An arginine juts from a helix of the target, an adhesin biosynthesis transcription regulatory family protein from Betaproteobacteria. It shares its patch of surface with helical glutamates and a glycine-valine-proline loop, and the binder facing them is an antibody Fv.

Target sequence: MKVPDYPLTAETLAAMLALSRIENESMLSALRDHLVQGVPLSEAAERYGYKRQQLAVHVKAIQEKFKPAFDLYAALVQRGLAKSHRPPKPAK

Starting design: VH: QITLKESGPTLVKPTQTLTLTCTVSGFSLTQYGVHWIRQPPGKALEWLGVIFGVGKTDYNAAFMSRLTITKDNSKNQVVLTMNNMDPVDTATYYCARAGTYYDAFAYWGQGTLVTVSS VL: DIQMTQSPSSLSASVGDRVTITCKASQDIGEYLAWYQQKPGKAPKLLIYDATSRATGVPDRFSGSGYGTDFTFTISSLQPEDIATYFCQQDYDDPKTFGQGTKLEIK

Predicted complex (target, then binder):
């Protein structure tokens, strides 16, 4: 079996989370601490008053749903089968 | 390099209080929790509890009534206190830390054998 | 508490043999299972985390599989230095709990 490619970049995680319904800033912070900074799952959860299992649900969704789709699209771009897309530059 | 090292007495009399210190290096106690785990001779490991980076503790209910874990972040020390020791508490005591991205224990101290006898 | 039951309790095998150890959890723990090696007088050494992932520096001959309640640890080609006790641990829920161990000997 293959280990997920960690760490995620902050930008990659933000793109995946933009597709989610997660709006709670504490939960978003816990996910960043875990998936970008490498904090153990239980430690990241405890930092923000969560149980490990609450955080694990979202991590699992990222690993099984969002990340595979992003990886597939990146591979298609690399093969010339899809276009690389840059988001518009943010307003000043 | 991440290290943990247990220190304290190796012989304790029944009813006395055990105090063990885990001294850590290579990581911050404000960022990572430290767990205490013991192993009676010839038996399975038993998880005792954890003090998280933010200072909150969680204890195994079996030991909760007589177990306290504290720390001093600036001294890189985590302290286990276990009251009312009994000969059945004879074990090697370890402190340990979770790995990066996972909760399994990637880093262990060498352990210290504590014998409880009269 | 989640009980972890290993089998066998002891095992004797020859150098080069494939060794298989199983671990059963008393409830669904997903992938949150680790395997450790422990030699006499030493602290445990983490081999496998999250059921299937090798820890840093662990040789390829060590592998894990399983999900939910039934887990398997395999040494693909036993080496002399693999004499040890092996045990599983769940980190799904507190208290963390460990299997009783499998003592592996070379015959």
């Amino acid at each position: 079996m293959k280990v997920p490619d960690y760490p995620l970049t902050a930008e990659t995680l933000a793109a995946m989370l933009a597709l989610s319904r997660i709006e709670n800033e504490s939960m978003l912070s816990a996910l960043r601490d875990h998936l970008v900074q490498g904090v153990p799952l239980s430690e990241a959860a405890e930092r923000y008053g969560y149980k490990r299992q609450q955080l694990a649900v979202h991590v699992k969704a990222i690993q099984e749903k969002f990340k595979p789709a992003f990886d597939l699209y990146a591979a298609l771009v690399q093969r010339g089968l899809a276009k690389s897309h840059r988001p518009p530059k943010p307003a000043k | 390099q991440i290290t943990l090292k247990e220190s304290g007495p190796t012989l304790v009399k029944p009813t006395q209080t055990l105090t063990l210190t885990c001294t850590v290096s290579g990581f911050s106690l404000t960022q990572y929790g430290v767990h205490w785990i013991r192993q009676p001779p010839g038996k399975a490991l038993e998880w005792l509890g954890v003090i998280f980076g933010v200072g909150k503790t969680d204890y195994n209910a079996a030991f909760m009534s007589r177990l306290t874990i504290t720390k001093d972040n600036s001294k890189n020390q985590v302290v286990l206190t276990m009251n009312n020791m009994d000969p059945v508490d004879t074990a090697t005591y370890y402190c340990a830390r979770a790995g990066t991205y996972y909760d399994a224990f990637a880093y262990w101290g060498q352990g210290t054998l504590v014998t409880v006898s009269s | 508490d989640i009980q972890m039951t290993q089998s066998p309790s002891s095992l004797s095998a020859s150098v080069g043999d494939r060794v298989t150890i199983t671990c059963k959890a008393s409830q669904d723990i997903g992938e949150y299972l680790a395997w450790y090696q422990q030699k006499p007088g030493k602290a445990p050494k983490l081999l496998i985390y999250d059921a299937t992932s090798r820890a840093t520096g662990v040789p390829d001959r060590f592998s894990g599989s399983g999900y939910g309640t039934d887990f398997t640890f395999t040494i693909s080609s036993l080496q002399p230095e693999d004499i040890a006790t092996y045990f599983c641990q769940q980190d799904y829920d507190d208290p963390k709990t460990f299997g009783q161990g499998t003592k592996l000997e070379i015959k």

All structures and outcomes here are computed, not measured in a laboratory. Numbering runs sequentially along each chain and follows no antibody scheme. Each round mutates the working design, the best variant so far.

## Round 1

Heavy-chain Gly99, in CDR-H3, only grazes target Pro40. Does Gly99Val help or harm binding?

It harms predicted binding greatly and is dropped. No reliable pose emerges, but the loop may need glycine's small size or flexibility.

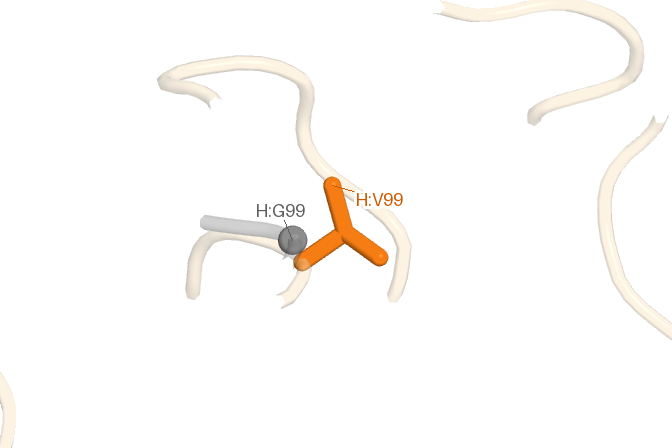
Heavy-chain Gly99Val, old side chain gray and new orange, with no target residue (blue in other close-ups) near enough to draw. Here and below, any dashes link polar atoms that lie close in one sampled model; the text counts only contacts that most of the models share.

## Round 2

Heavy-chain Tyr101 lies against target Tyr6, Pro7, His34, Leu35 and Gly38. Heavy-chain Asp103 hydrogen-bonds to target Ser42 and the Leu41-Ser42 backbone, and salt-bridges target Arg52. Light-chain Ser53 has no lasting contact. Is heavy-chain Tyr101Arg + Asp103Asn + light-chain Ser53Glu worse at binding?

Yes, it is predicted to be far worse and is discarded. The pose is uncertain; losing Asp103's charge is one possible cause.

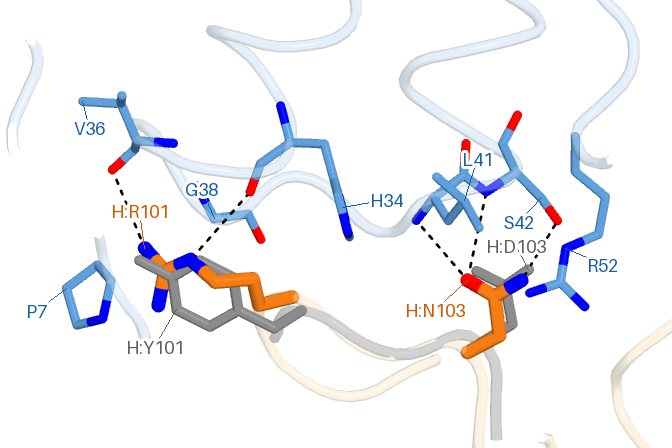
Heavy-chain Tyr101Arg + Asp103Asn with target Pro7, His34, Gly38, Ser42 and Arg52.

## Round 3

Heavy-chain Asp103Trp + light-chain Thr52Ile replaces the partner of target Leu41, Ser42 and Arg52, and a threonine with no regular partner. Does the antibody bind better?

No, modelled binding is worse, and the working design stands. The variant cannot be placed reliably, perhaps because tryptophan cannot accept aspartate's hydrogen bonds.

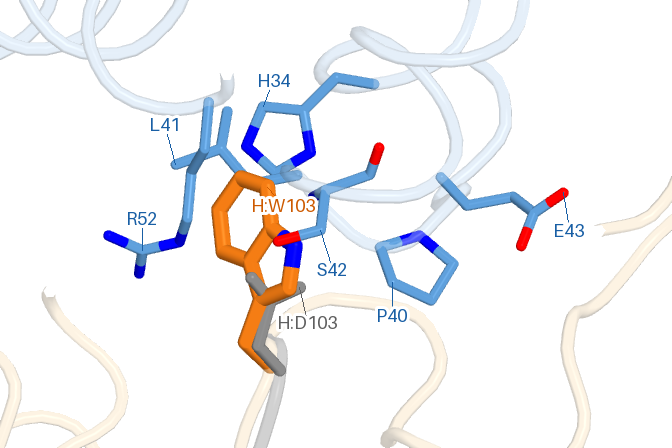
Heavy-chain Asp103Trp, laid onto the earlier pose, with target Leu41, Ser42 and Arg52.

## Round 4

Heavy-chain Phe52 rests against target Ser42, Glu43 and Glu46, and heavy-chain Asp103 bonds to the same serine. Does Phe52Lys + Asp103Tyr improve the fit?

No, predicted binding worsens sharply, and neither is kept. With no dependable pose, lost aromatic packing and lost hydrogen bonds are both suspects.

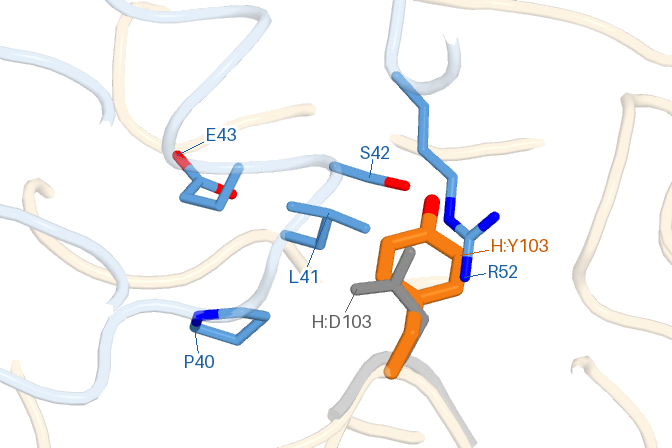
Heavy-chain Asp103Tyr, laid onto the earlier pose, with target Leu41, Ser42, Glu43 and Arg52.

## Round 5

Heavy-chain Gly99Tyr + light-chain Ser53Glu + Asp91Asn changes the glycine near target Pro40, the unengaged serine, and an aspartate salt-bridged to target Arg52. Does this help or harm?

It harms computed binding and is set aside. The pose is unresolved, though crowding at heavy-chain position 99 would agree with round 1.

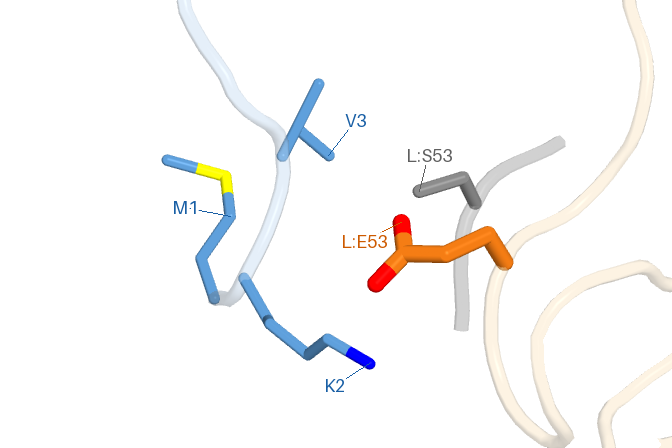
Light-chain Ser53Glu with target Met1, Lys2 and Val3.

## Round 6

Heavy-chain Tyr32 covers target Pro40, next to the residues that heavy-chain Asp103 holds. Is Tyr32Glu + Asp103Glu worse than the working design?

Yes, far worse in prediction, so it is rejected. No convincing pose appears. Glutamate keeps aspartate's charge but may be too long, and losing the ring over the proline could also matter.

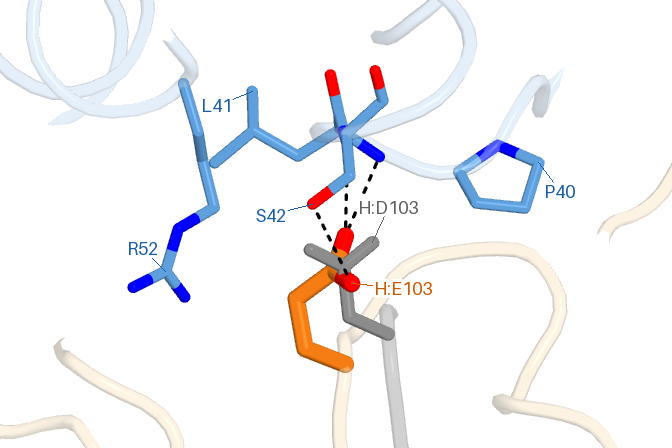
Heavy-chain Asp103Glu with target Pro40, Leu41, Ser42 and Arg52.

## Round 7

Light-chain Tyr32 leans on target Leu41 and Arg52, while heavy-chain Gly99 skims target Pro40. Does the antibody bind better with heavy-chain Gly99Tyr + light-chain Tyr32Trp + Ser53Tyr?

No, it is expected to bind far worse, and the starting design remains. Contacts cannot be assigned, but replacing the glycine is again a plausible cause.

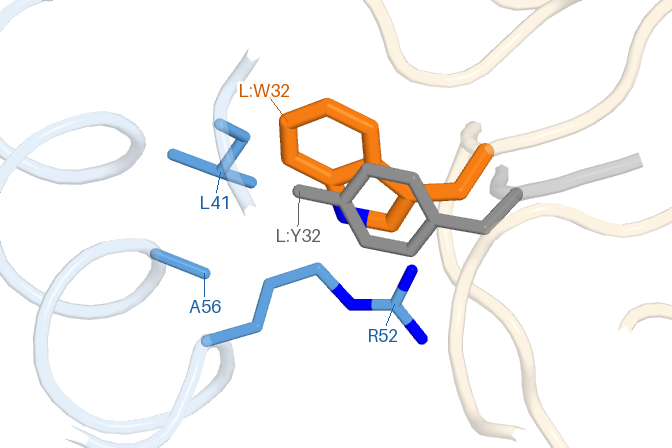
Light-chain Tyr32Trp with target Leu41, Arg52 and Ala56.

## Round 8

Heavy-chain Thr100 sits against target Gly38, and heavy-chain Tyr102 brushes target Pro40. Does Thr100Val + Tyr102His improve complementarity?

Yes, predicted binding improves, and both join the working design. The new residues keep those contacts, and heavy-chain Tyr101 now also meets target Gln37. Valine swaps a hydroxyl for a methyl, which may suit close packing against the target loop, but neither mutation is tested alone.

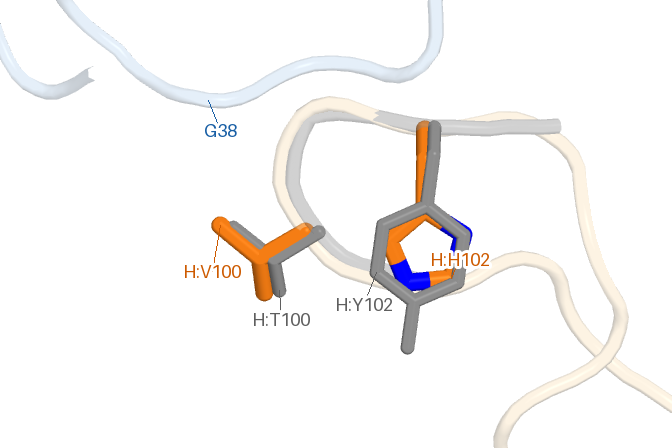
Heavy-chain Thr100Val + Tyr102His with target Gly38.

## Round 9

Light-chain Asp93, in CDR-L3, hardly reaches target Gln53. Does Asp93Phe help or harm?

It helps modelled binding and is carried forward. Phenylalanine makes equally faint contact, and light-chain Tyr32 loses its packing against target Arg52, so the contacts do not explain the gain.

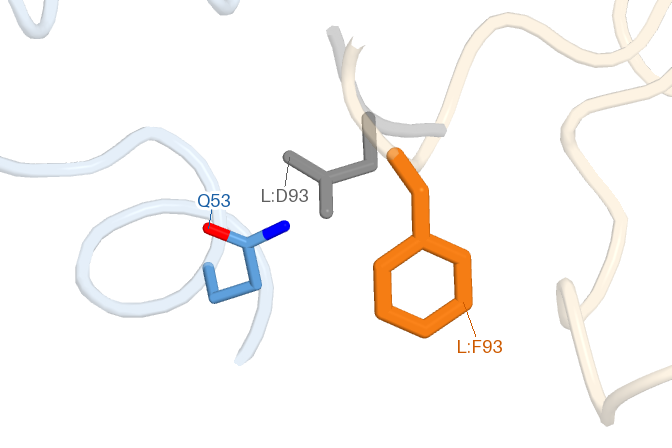
Light-chain Asp93Phe with target Gln53.

## Round 10

Light-chain Asp91 holds target Arg52 through a salt bridge and a backbone hydrogen bond. Is Asp91Arg worse at binding?

Yes, it is predicted to be worse, and aspartate stays. The backbone bond survives, but target Arg52 loses its salt bridges to this position and to heavy-chain Asp103, while light-chain Tyr32 leaves target Leu41. Repulsion between the arginines probably disturbs the area.

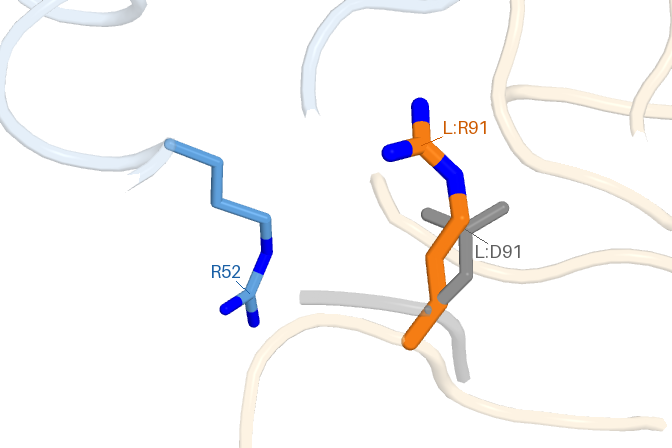
Light-chain Asp91Arg with target Arg52.

## Round 11

Heavy-chain Val54 touches target Arg47, heavy-chain Tyr101 covers the patch around target His34, and light-chain Asp91 pairs with target Arg52. Does the antibody bind better with heavy-chain Val54Arg + Tyr101Leu + light-chain Asp91Tyr?

Yes, computed binding is better, and all three are kept. Heavy-chain Arg54 still touches target Arg47, bonds to the backbone of target Glu46 and takes over its salt bridge from heavy-chain Lys56. Heavy-chain Leu101 retains much of the packing and a backbone bond to target Gly38, but loses tyrosine's bond to target Val36.

Light-chain Tyr91 scarcely meets target Arg52, which instead gains a salt bridge with light-chain Asp94 and a backbone bond from light-chain Tyr92. Light-chain Glu31 also pairs with target Lys60. These new pairings may outweigh the losses, though no single mutation can be credited.

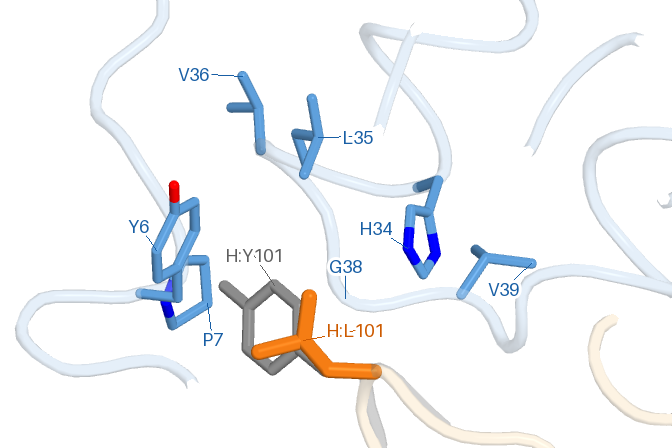
Heavy-chain Tyr101Leu with target Tyr6, Pro7, His34, Val36 and Gly38.

## Round 12

Heavy-chain Phe52 and Asp103 still meet at target Ser42. Does Phe52Glu + Asp103Gly improve the fit?

No, predicted binding falls steeply, and the pair is discarded. The pose is unreliable, but glycine removes the bonding side chain, and glutamate may be repelled by target Glu43 and Glu46.

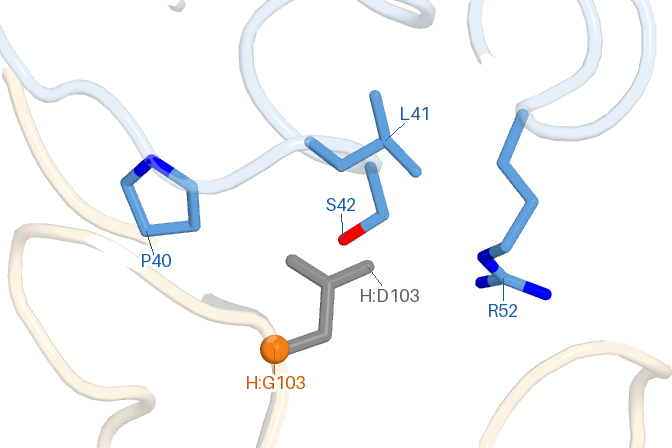
Heavy-chain Asp103Gly, laid onto the earlier pose, with target Pro40, Leu41, Ser42 and Arg52.

## Round 13

Heavy-chain Phe52 lies along target Ser42, Glu43 and Glu46, while light-chain Lys96 sits near the like-charged target Arg52. Does heavy-chain Phe52Arg + light-chain Lys96Ser help or harm?

Neither, really: predicted binding is about the same, so the working design stands. The new arginine keeps the packing, hydrogen-bonds to target Ser42 and salt-bridges target Glu43. The new serine makes no steady contact. However, the arginine brings its own positive charge near target Arg52, which loses its salt bridge to heavy-chain Asp103. Gains and losses may cancel.

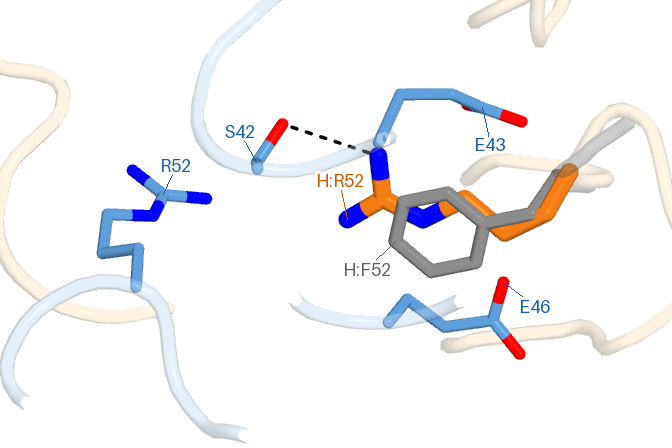
Heavy-chain Phe52Arg with target Ser42, Glu43, Glu46 and Arg52.

## Round 14

Light-chain Tyr32 rests on target Leu41. Is Tyr32Trp alone worse at binding?

No, it is modelled as equivalent, and tyrosine stays. Tryptophan makes the same contact, so either ring seems sufficient. This suggests that round 7 suffered from its other mutations, though the background differed.

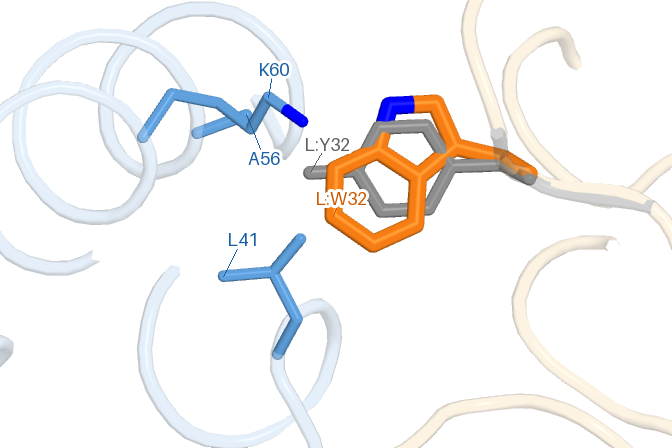
Light-chain Tyr32Trp with target Leu41, Ala56 and Lys60.

## Round 15

Heavy-chain Leu101 contacts target Tyr6, Pro7, His34 and Gly38, and light-chain Glu31 salt-bridges target Lys2 and Lys60. Does the antibody bind better with heavy-chain Leu101Gln + light-chain Glu31Tyr?

No, expected binding is about the same, and neither is adopted. Glutamine loses target Pro7 but keeps the other packing and the backbone bond, while tyrosine trades the salt bridges for packing and a hydrogen bond with target Gln63. Both positions appear tolerant.

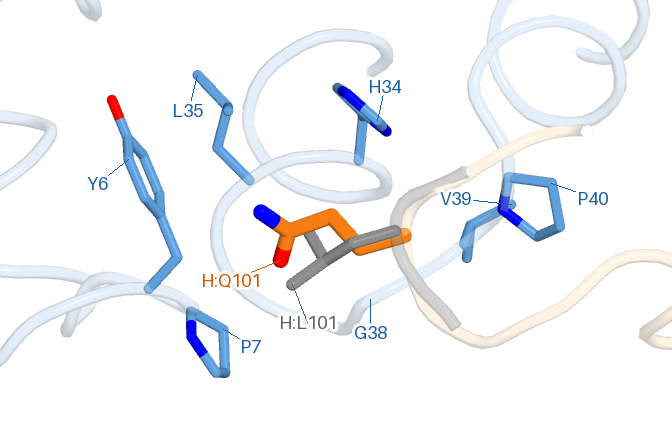
Heavy-chain Leu101Gln with target Tyr6, Pro7, His34 and Gly38.

## What this target wants

The best design is that of round 11, carrying heavy-chain Val54Arg + Thr100Val + Tyr101Leu + Tyr102His and light-chain Asp91Tyr + Asp93Phe. It is predicted to bind far better than the start, with moderate confidence in its interface.

Final design: VH: QITLKESGPTLVKPTQTLTLTCTVSGFSLTQYGVHWIRQPPGKALEWLGVIFGRGKTDYNAAFMSRLTITKDNSKNQVVLTMNNMDPVDTATYYCARAGVLHDAFAYWGQGTLVTVSS VL: DIQMTQSPSSLSASVGDRVTITCKASQDIGEYLAWYQQKPGKAPKLLIYDATSRATGVPDRFSGSGYGTDFTFTISSLQPEDIATYFCQQYYFDPKTFGQGTKLEIK

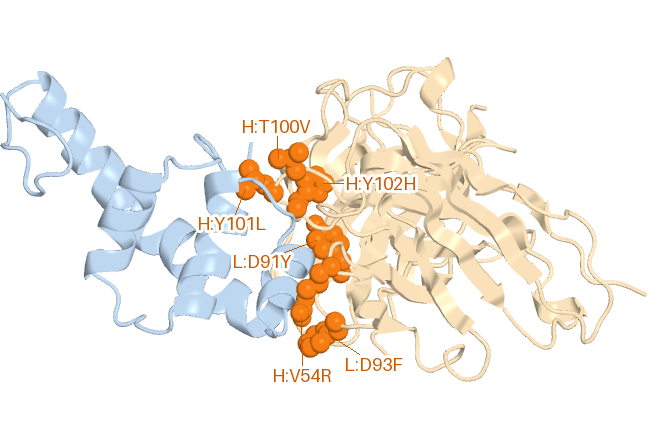
The final complex, target pale blue and binder pale orange, with side chains that differ from the start as orange spheres.

The predictions favor keeping heavy-chain Gly99 and Asp103, the latter facing target Leu41, Ser42 and Arg52. Every variant replacing either fares worse, although Asp103 is never changed alone. They also favor heavy-chain Val100 with His102, and a residue at heavy-chain 101 that packs near target His34 while its backbone bonds to target Gly38.

Elsewhere, the favored design puts aromatic rings at heavy-chain 32 and light-chain 32, against target Pro40 and Leu41 respectively. Heavy-chain Phe52 and Arg54 meet the acidic helix, and light-chain Asp94 offers target Arg52 a negative charge. Light-chain 93 prefers phenylalanine to aspartate, for unclear reasons. The predictions argue against bulk at heavy-chain 99, even close substitutes for heavy-chain Asp103, and a positive charge at light-chain 91 beside the target's arginine.